The target is a protein from Alphaproteobacteria that contains a co-chaperone DjlA N-terminal domain. The site is a mostly helical surface with an adjoining loop, and the binder is a 125-residue nanobody.

Target sequence: MTRRLAARVKSIWANRERTPMISHHAALIYVMVMVSAADRNMTDAELRMIGEIVSFLPVFRDYDPGLLTRTTASCAEMLDADDGLDRALEAIKAALPPRLRETAYALACDVAAADREPHPEVRRLLELFRHRLDIDRLVAAAIERGAIARFALGPVHA

Starting nanobody: QVQLQESGGGLVQAGGSLRLSCAASGRAFELFTIGWFRQAPGKEREFVATIGRSEGNTYYTDSVKGRFTISRDNAKNTVYLQMNSLKPDDTAVYYCAALSILEGLSDDEEKYYYWGQGTQVTVSS

Modelled complex:
Amino acid sequence: MTRRLAARVKSIWANRERTPMISHHAALIYVMVMVSAADRNMTDAELRMIGEIVSFLPVFRDYDPGLLTRTTASCAEMLDADDGLDRALEAIKAALPPRLRETAYALACDVAAADREPHPEVRRLLELFRHRLDIDRLVAAAIERGAIARFALGPVHA
Amino acid sequence: QVQLQESGGGLVQAGGSLRLSCAASGRAFELFTIGWFRQAPGKEREFVATIGRSEGNTYYTDSVKGRFTISRDNAKNTVYLQMNSLKPDDTAVYYCAALSILEGLSDDEEKYYYWGQGTQVTVSS
């Protein structure tokens, strides 16, 4: 192709490849805030847990927690675009090496389990994450069960 | 739980203006699409306007287009409905509501599941 034609072809392909590149930190945060937002009965417990996870887990060691508000706004911006849910799911997948895809699913399940009776839309979103992140059904079930177990109430509170 | 509170309603003469506010409590407000609905006495609730997660992503019912402007300020967790050139037919209780993150913009009230208490707007002739 001539240089001008090659530039036009690259521009066309660049538009098709315009799913924004995001960091693996942003991808993990996107998953958590999307689950929190999908729950009609969204609680302060879910929101606090996202902040705590970002401050606590080794995968966020090099992430500035002060960016959480900006990262959440970036998620909203992506979701608001044409085909925003699909674009967000593709950006998340592209940002996560296979090992961290199970981590993303685990964090999604933890946020969902923090409110013990999540809305059916949350279950639908978890199924989308499992499918789009290529997580084996048996592995996903084990992760879900682990999250439920971690968020069990003690006998005094039950 | 997201809680929504409307304010700014009142009595205004035809041709006047009024700005409604919908203040939200809770985090991740920027992830919600917000809509305004209204219900006149003896009528069913009807869609007025909705705003997506960004200010430019808006949709209006035909009867208010060009007169009403919906906007949002995520720093204040607030959505505004600026109502200009008000007519007696605009008299209603106005409700703000939040849409599921899994939905695009919608005028279908059944897809909105957080609702405010409403604020009365009365336009005298």
């Amino acid at each position: 192709m001539t240089r001008r034609l090659a530039a036009r072809v690259k521009s066309i392909w660049a538009n098709r490849e315009r799913t924004p590149m995001i960091s693996h930190h942003a991808a993990l945060i996107y998953v958590m805030v999307m689950v929190s937002a999908a729950d009609r009965n969204m609680t302060d417990a879910e929101l606090r847990m996202i902040g705590e996870i970002v401050s606590f887990l080794p995968v966020f060691r090099d992430y500035d927690p002060g960016l959480l508000t900006r990262t959440t706004a970036s998620c909203a911006e992506m979701l608001d675009a044409d085909d925003g849910l699909d674009r967000a799911l593709e950006a998340i997948k592209a940002a996560l090496p296979p090992r961290l895809r199970e981590t993303a699913y685990a964090l999604a399940c933890d946020v969902a389990a923090a409110d013990r009776e999540p809305h059916p839309e949350v279950r639908r979103l978890l199924e989308l994450f499992r499918h789009r992140l290529d997580i084996d059904r048996l592995v996903a079930a084990a992760i879900e069960r682990g999250a439920i177990a971690r968020f069990a109430l003690g006998p005094v509170h039950a | 739980q997201v809680q929504l509170q409307e304010s700014g309603g009142g009595l205004v003469q035809a041709g006047g203006s009024l700005r409604l506010s919908c203040a939200a409590s809770g985090r991740a407000f920027e992830l919600f699409t917000i809509g305004w609905f209204r219900q006149a006495p003896g009528k069913e609730r009807e869609f007025v306007a909705t705003i997506g997660r960004s200010e430019g992503n808006t949709y209006y019912t035909d009867s208010v287009k060009g007169r009403f402007t919906i906007s949002r300020d995520n720093a204040k967790n607030t959505v505004y409905l600026q109502m200009n050139s008000l007519k007696p037919d605009d008299t209603a209780v106005y409700y703000c509501a939040a849409l599921s993150i899994l939905e695009g913009l919608s005028d279908d009230e059944e897809k909105y599941y957080y609702w405010g208490q409403g604020t009365q707007v009365t336009v005298s002739s």

On the target, the site includes helical residues around Ala37, Ala76 and Glu121, and the loop bearing Arg40. All structures and outcomes here are computed predictions, not measurements. Numbering is sequential along each chain and follows no antibody scheme. Residues belong to the nanobody unless assigned to the target. Each design is built on and compared with the template, the best sequence so far.

## Design 1

Is p.Gly52Ser/p.Leu102Pro a predicted upgrade?

No, a downgrade. In the template, Gly52 in CDR2 grazes target Asp80, while Leu102 in CDR3 rests against target Glu121 and Leu125. The variant cannot be placed reliably, so its contacts offer no explanation.

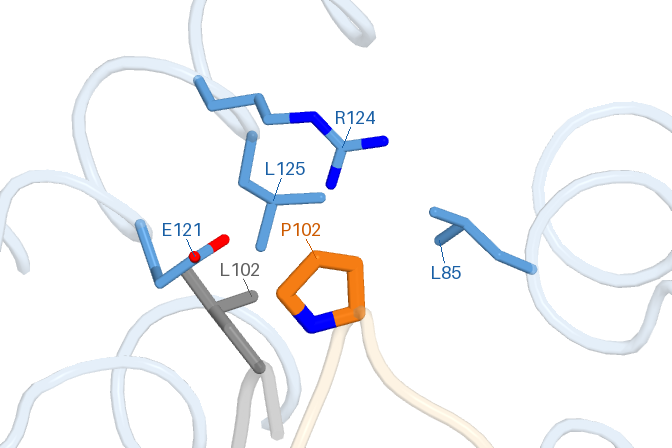
The p.Leu102Pro change, with the old side chain gray, the new one orange, and target residues including Glu121 and Leu125 blue. Throughout, dashed lines are the polar contacts of just the one model drawn; only those that persist from model to model count as bonds in the text.

## Design 2

Would p.Ser54Tyr/p.Tyr113Glu tighten or loosen the modelled grip?

Loosen it. Ser54 in CDR2 hydrogen-bonds to target Asp80, and Tyr113 in CDR3 lies against target Arg40. The variant has no dependable pose; giving up either the compact hydrogen-bond donor or the aromatic ring could be responsible.

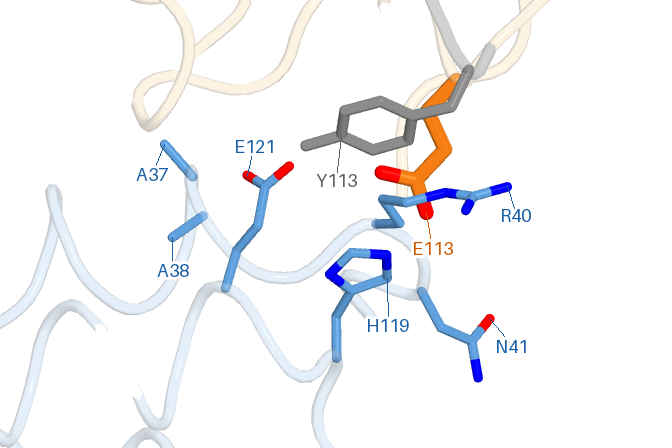
The p.Tyr113Glu change overlaid on the template's pose, near target Ala38, Arg40 and Glu121.

## Design 3

What does p.Arg27Leu/p.Gly52Tyr do to the predicted interaction?

It loosens it. The changes replace Arg27 in CDR1, which leans on target Leu47, and Gly52 at the edge of target Asp80. No trustworthy arrangement emerges, and this pair alone cannot show which change matters.

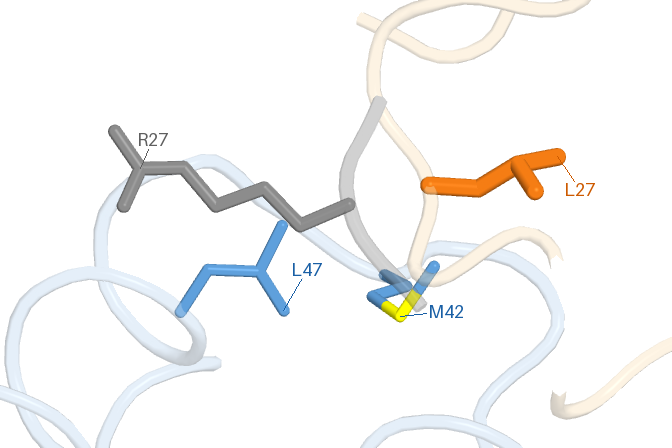
The p.Arg27Leu change overlaid on the template's pose, with target Met42 and Leu47.

## Design 4

Which word fits the predicted binding of p.Gly52Tyr alone: stronger or weaker?

Weaker. This change is enough to leave the pose uncertain. Both serine and tyrosine here appear in poorer designs, which suggests that CDR2 needs glycine's small size or backbone freedom near target Asp80.

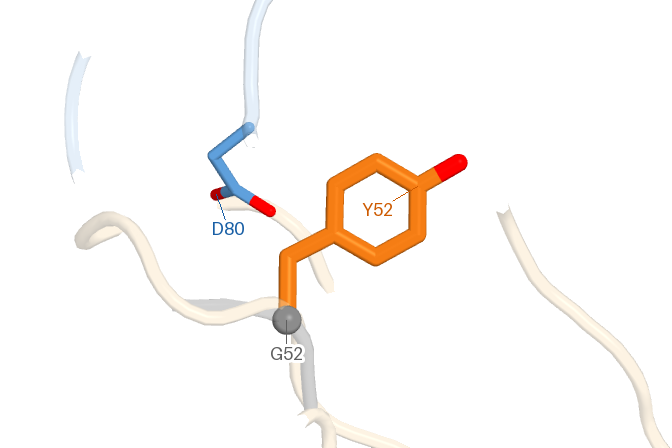
The p.Gly52Tyr change overlaid on the template's pose, beside target Asp80.

## Design 5

Is a gain, a loss or no change expected from p.Arg53Tyr?

A large gain, and this design becomes the template. Arg53 in CDR2 touches target Ala76 and forms a salt bridge with target Asp80. Tyrosine gives up the bridge but keeps both contacts and the hydrogen bond from its own backbone to target Asp80, and it adds target Glu77. A flat ring may suit this helix face better than a flexible, charged chain.

The pose also shifts. Ser100 gains a hydrogen bond to the backbone of target Ala37, Ile101 moves from target Met34 and Ala37 to target Ala76 and Asp80, and Tyr114 stops packing against target Arg40.

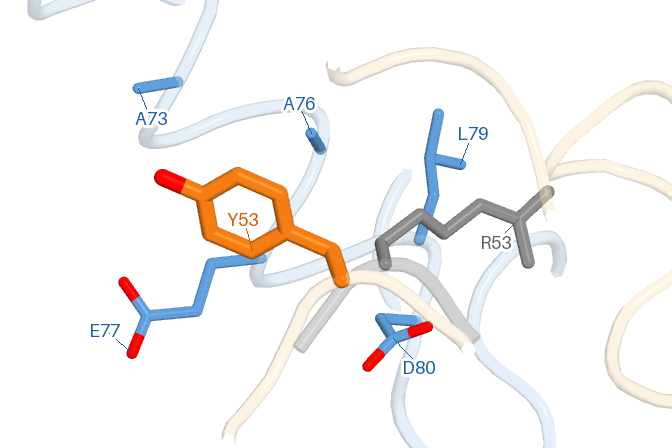
The p.Arg53Tyr change with target Ala76, Glu77 and Asp80.

## Design 6

Is p.Tyr59Phe/p.Leu102Phe predicted to be an upgrade?

No, a downgrade. Position 59 in CDR2 makes no lasting target contact with either side chain. In this template, Leu102 sits against target Ala37, Ala38 and Leu79. Phenylalanine keeps the alanines but trades target Leu79 for target Leu85, Glu121 and Leu125, and Ile101 loses target Leu79 too. The ring may be too bulky, though its effect is not isolated.

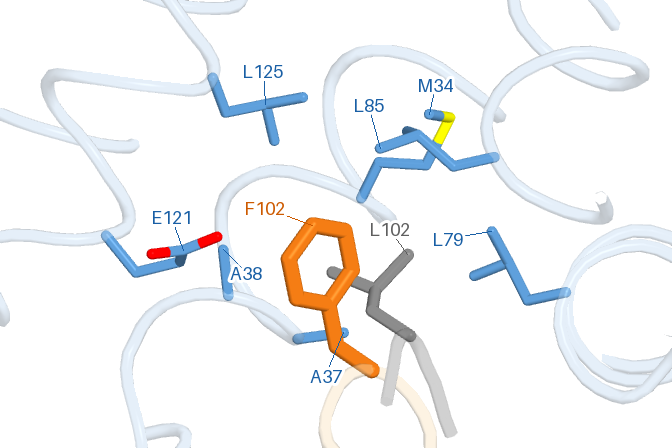
The p.Leu102Phe change among target Ala37, Leu79, Leu85 and Leu125.

## Design 7

Would p.Tyr53Leu/p.Leu105Val tighten or loosen the predicted grip?

Loosen it. Leu53 retains tyrosine's partners and backbone hydrogen bond, while shortening Leu105 in CDR3 removes a contact with target Ala6. Either that loss or the missing flat ring could account for the result.

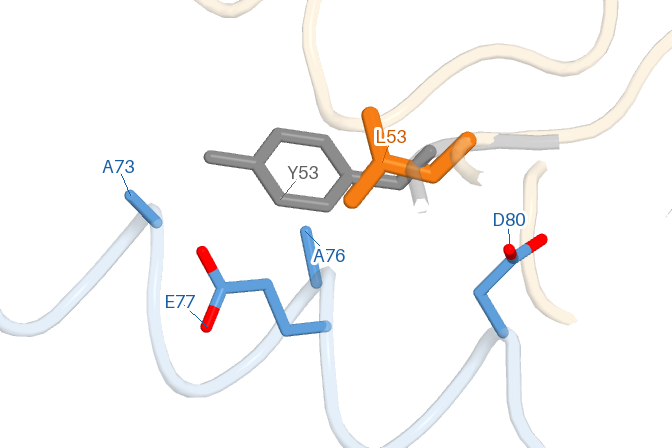
The p.Tyr53Leu change with target Ala76, Glu77 and Asp80.

## Design 8

How does p.Glu30Ile/p.Tyr113Trp affect the modelled interaction?

It tightens it, and both changes enter the template. Glu30 in CDR1 lies against target Thr72 and Ala76, whereas isoleucine meets target Thr72 and Ala73, a largely nonpolar patch that plausibly prefers an uncharged partner. Trp113 keeps tyrosine's contact with target Arg40 and spreads its larger ring over target Ala38 and Asp39. Either change, or both, may help.

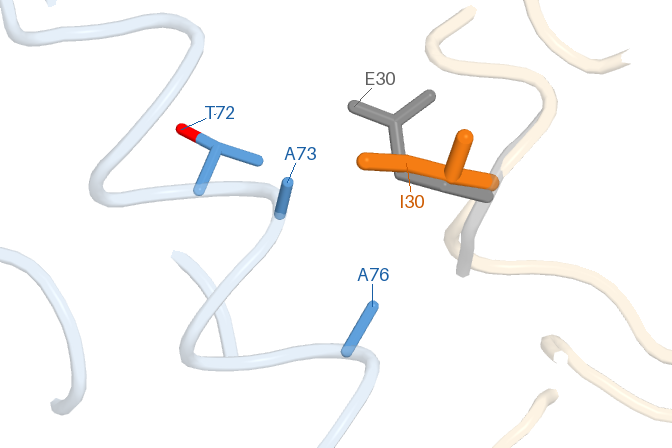
The p.Glu30Ile change with target Thr72, Ala73 and Ala76.

## Design 9

Stronger or weaker: how is p.Ile30Glu/p.Leu31Phe expected to bind?

More weakly. The restored Glu30 touches target Ala76 in place of target Thr72 and Ala73. Next door, Phe31 keeps leucine's contacts with target Val33 and Ala37 and adds target Thr72. A nonpolar preference at position 30 would fit, but the larger ring could also contribute.

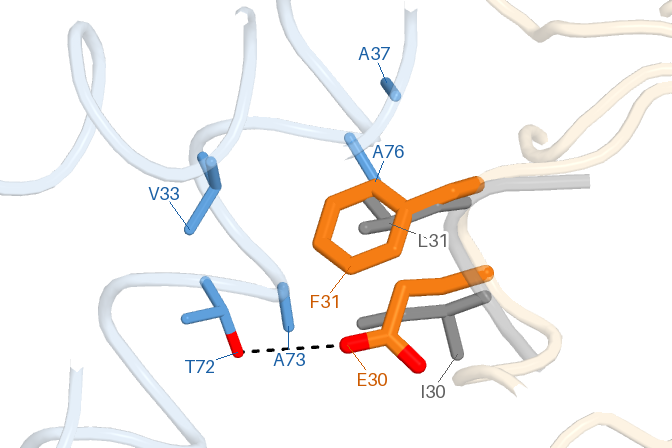
The p.Ile30Glu/p.Leu31Phe changes with target Val33, Ala37, Thr72 and Ala76.

## Design 10

Does the prediction show a gain, a loss or no change from p.Ile30Leu/p.Leu102Trp?

A large loss. Where Ile30 sits against the helix, leucine only brushes target Thr69, Ala73 and Ala76. Trp102 reaches target Leu85 and Leu125 but leaves target Leu79. The pose shifts, parting Ile101 from target Leu79 and Trp113 from target Ala38. The resemblance to Phe102 suggests that rings fit poorly here, although neither is tested alone.

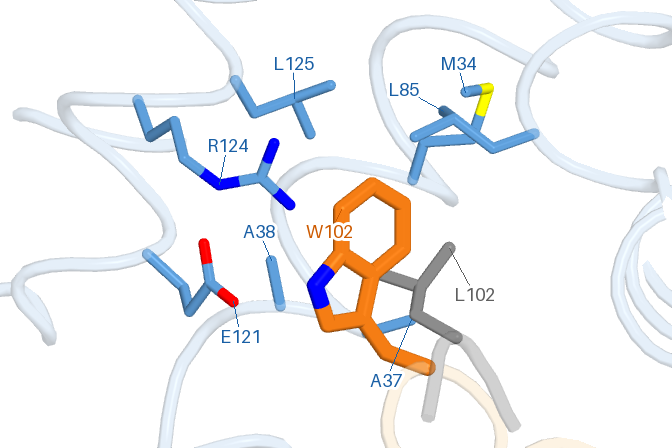
The p.Leu102Trp change among target Ala37, Ala38, Leu85 and Leu125.

## Design 11

Is p.Ile101Tyr/p.Tyr114Leu a computed upgrade?

No, a large downgrade. In CDR3, Tyr101 exchanges isoleucine's contacts with target Ala76 and Asp80 for target Met34 and Ala37, hydrogen-bonding to the methionine's backbone. Leu114 loses tyrosine's hydrogen bond to the backbone of target Arg40. The nanobody moves, and Leu102 and Trp113 shed contacts, so the new bond apparently fails to offset the disruption.

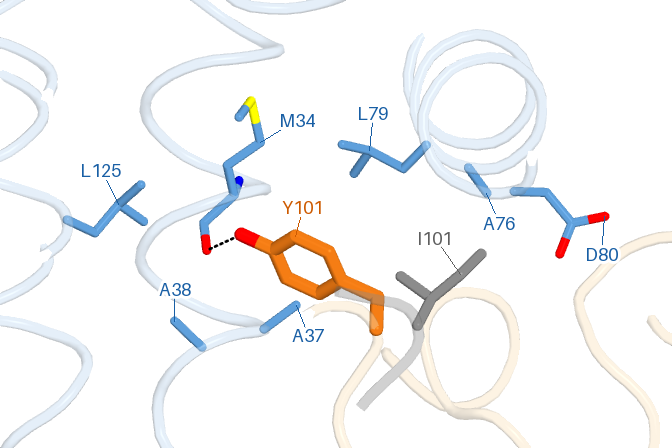
The p.Ile101Tyr change with target Met34, Ala37, Leu79 and Asp80.

## Design 12

Would p.Gly26Leu tighten or loosen the computed grip?

Neither, likely, so the template stays. Gly26 in CDR1 only skims target Asp44, and leucine finds no steady partner, although Arg27 picks up target Leu47. Position 26 seems to be peripheral.

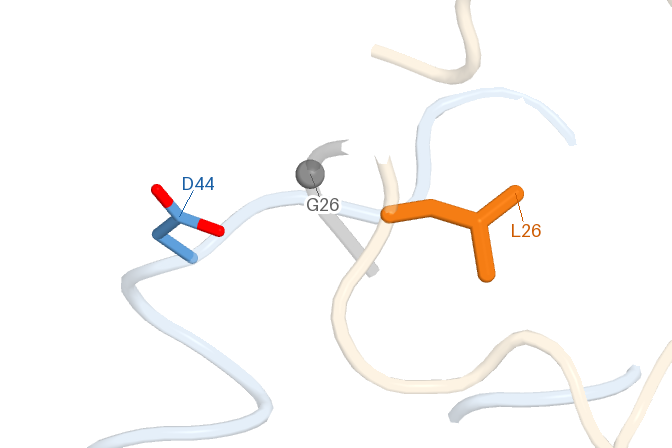
The p.Gly26Leu change with target Asp44.

## Design 13

What is p.Ala28Leu/p.Thr33Val predicted to do to the interaction?

It tightens it, and both CDR1 changes join the template. Ala28 scarcely reaches target Leu47, while the longer leucine settles against it. This hydrophobic pairing is a plausible cause. Neither Thr33 nor Val33 of the nanobody steadily touches the target, but an indirect contribution remains possible.

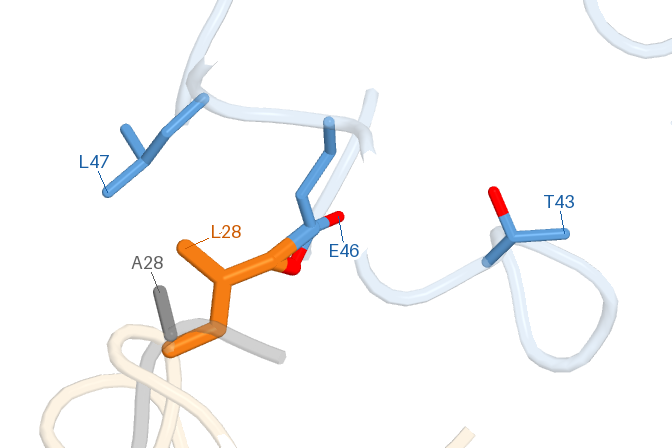
The p.Ala28Leu change with target Thr43, Glu46 and Leu47.

## Design 14

Is the modelled binding of p.Ser100Tyr/p.Glu103Tyr stronger or weaker?

Weaker. In CDR3, Tyr103 turns a like-charge approach to target Glu121 into a hydrogen bond, while Tyr100 bonds to the backbone of target Met34 instead of target Ala37. The pose shifts and CDR1 gains contacts, but Ile101 loses target Ala76 and Leu102 loses target Ala37 and Ala38. The added bulk may displace more valuable packing.

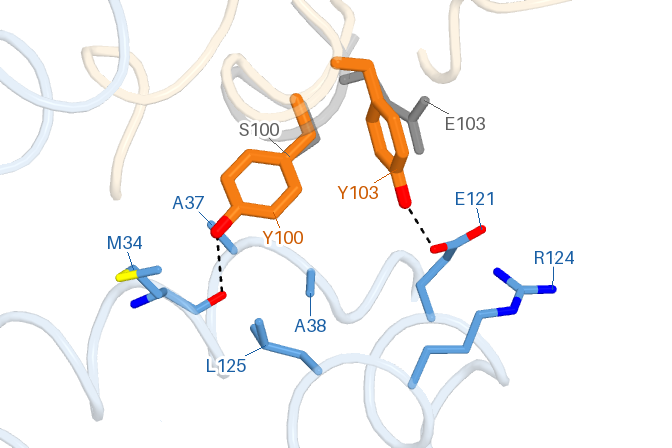
The p.Ser100Tyr/p.Glu103Tyr changes with target Met34, Ala37 and Glu121.

## Design 15

Gain, loss or no change in predicted binding from p.Tyr53Lys/p.Ser100Asp?

A large loss. Lysine removes the ring lying on target Ala76, Glu77 and Asp80, and aspartate replaces the serine bonded to the backbone of target Ala37. Charge may suit these spots poorly, but without a credible pose the cause stays uncertain.

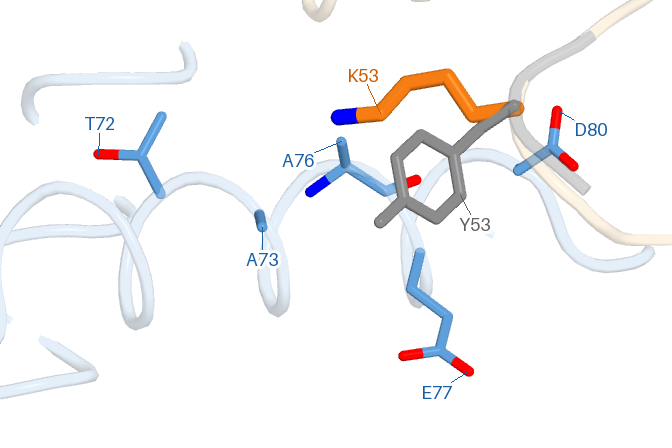
The p.Tyr53Lys change overlaid on the template's pose, with target Ala76, Glu77 and Asp80.

## What the predictions favor

The best overall is design 13, which carries p.Ala28Leu/p.Glu30Ile/p.Thr33Val/p.Arg53Tyr/p.Tyr113Trp. It is predicted to be far better than the start, with a confidently modelled interface.

Final nanobody: QVQLQESGGGLVQAGGSLRLSCAASGRLFILFVIGWFRQAPGKEREFVATIGYSEGNTYYTDSVKGRFTISRDNAKNTVYLQMNSLKPDDTAVYYCAALSILEGLSDDEEKYWYWGQGTQVTVSS

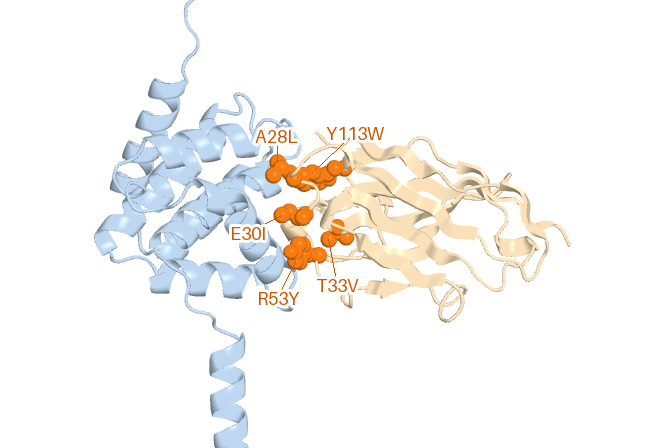
The final complex, with the target pale blue, the nanobody pale orange and side chains that differ from the start as orange spheres.

The clearest preference is for tyrosine at position 53, against target Ala76, Glu77 and Asp80, with polar Ser54 and Asn57 hydrogen-bonding to that aspartate. In CDR1, the predictions favor aliphatic side chains: Leu28 on target Leu47, Ile30 on target Thr72, Ala73 and Ala76, and Leu31 on target Val33 and Ala37. In CDR3, they favor a small hydrogen-bonding Ser100, aliphatic Ile101 and Leu102 around target Leu79, and aromatic Trp113 and Tyr114 along the target's Arg40 loop.

The predictions argue against enlarging Gly52, placing rings at positions 100 to 102, or putting charge at positions 30, 53, 100 and 113, though most of this evidence comes from paired changes. Extra contacts that come at the expense of the existing CDR3 packing are generally disfavored.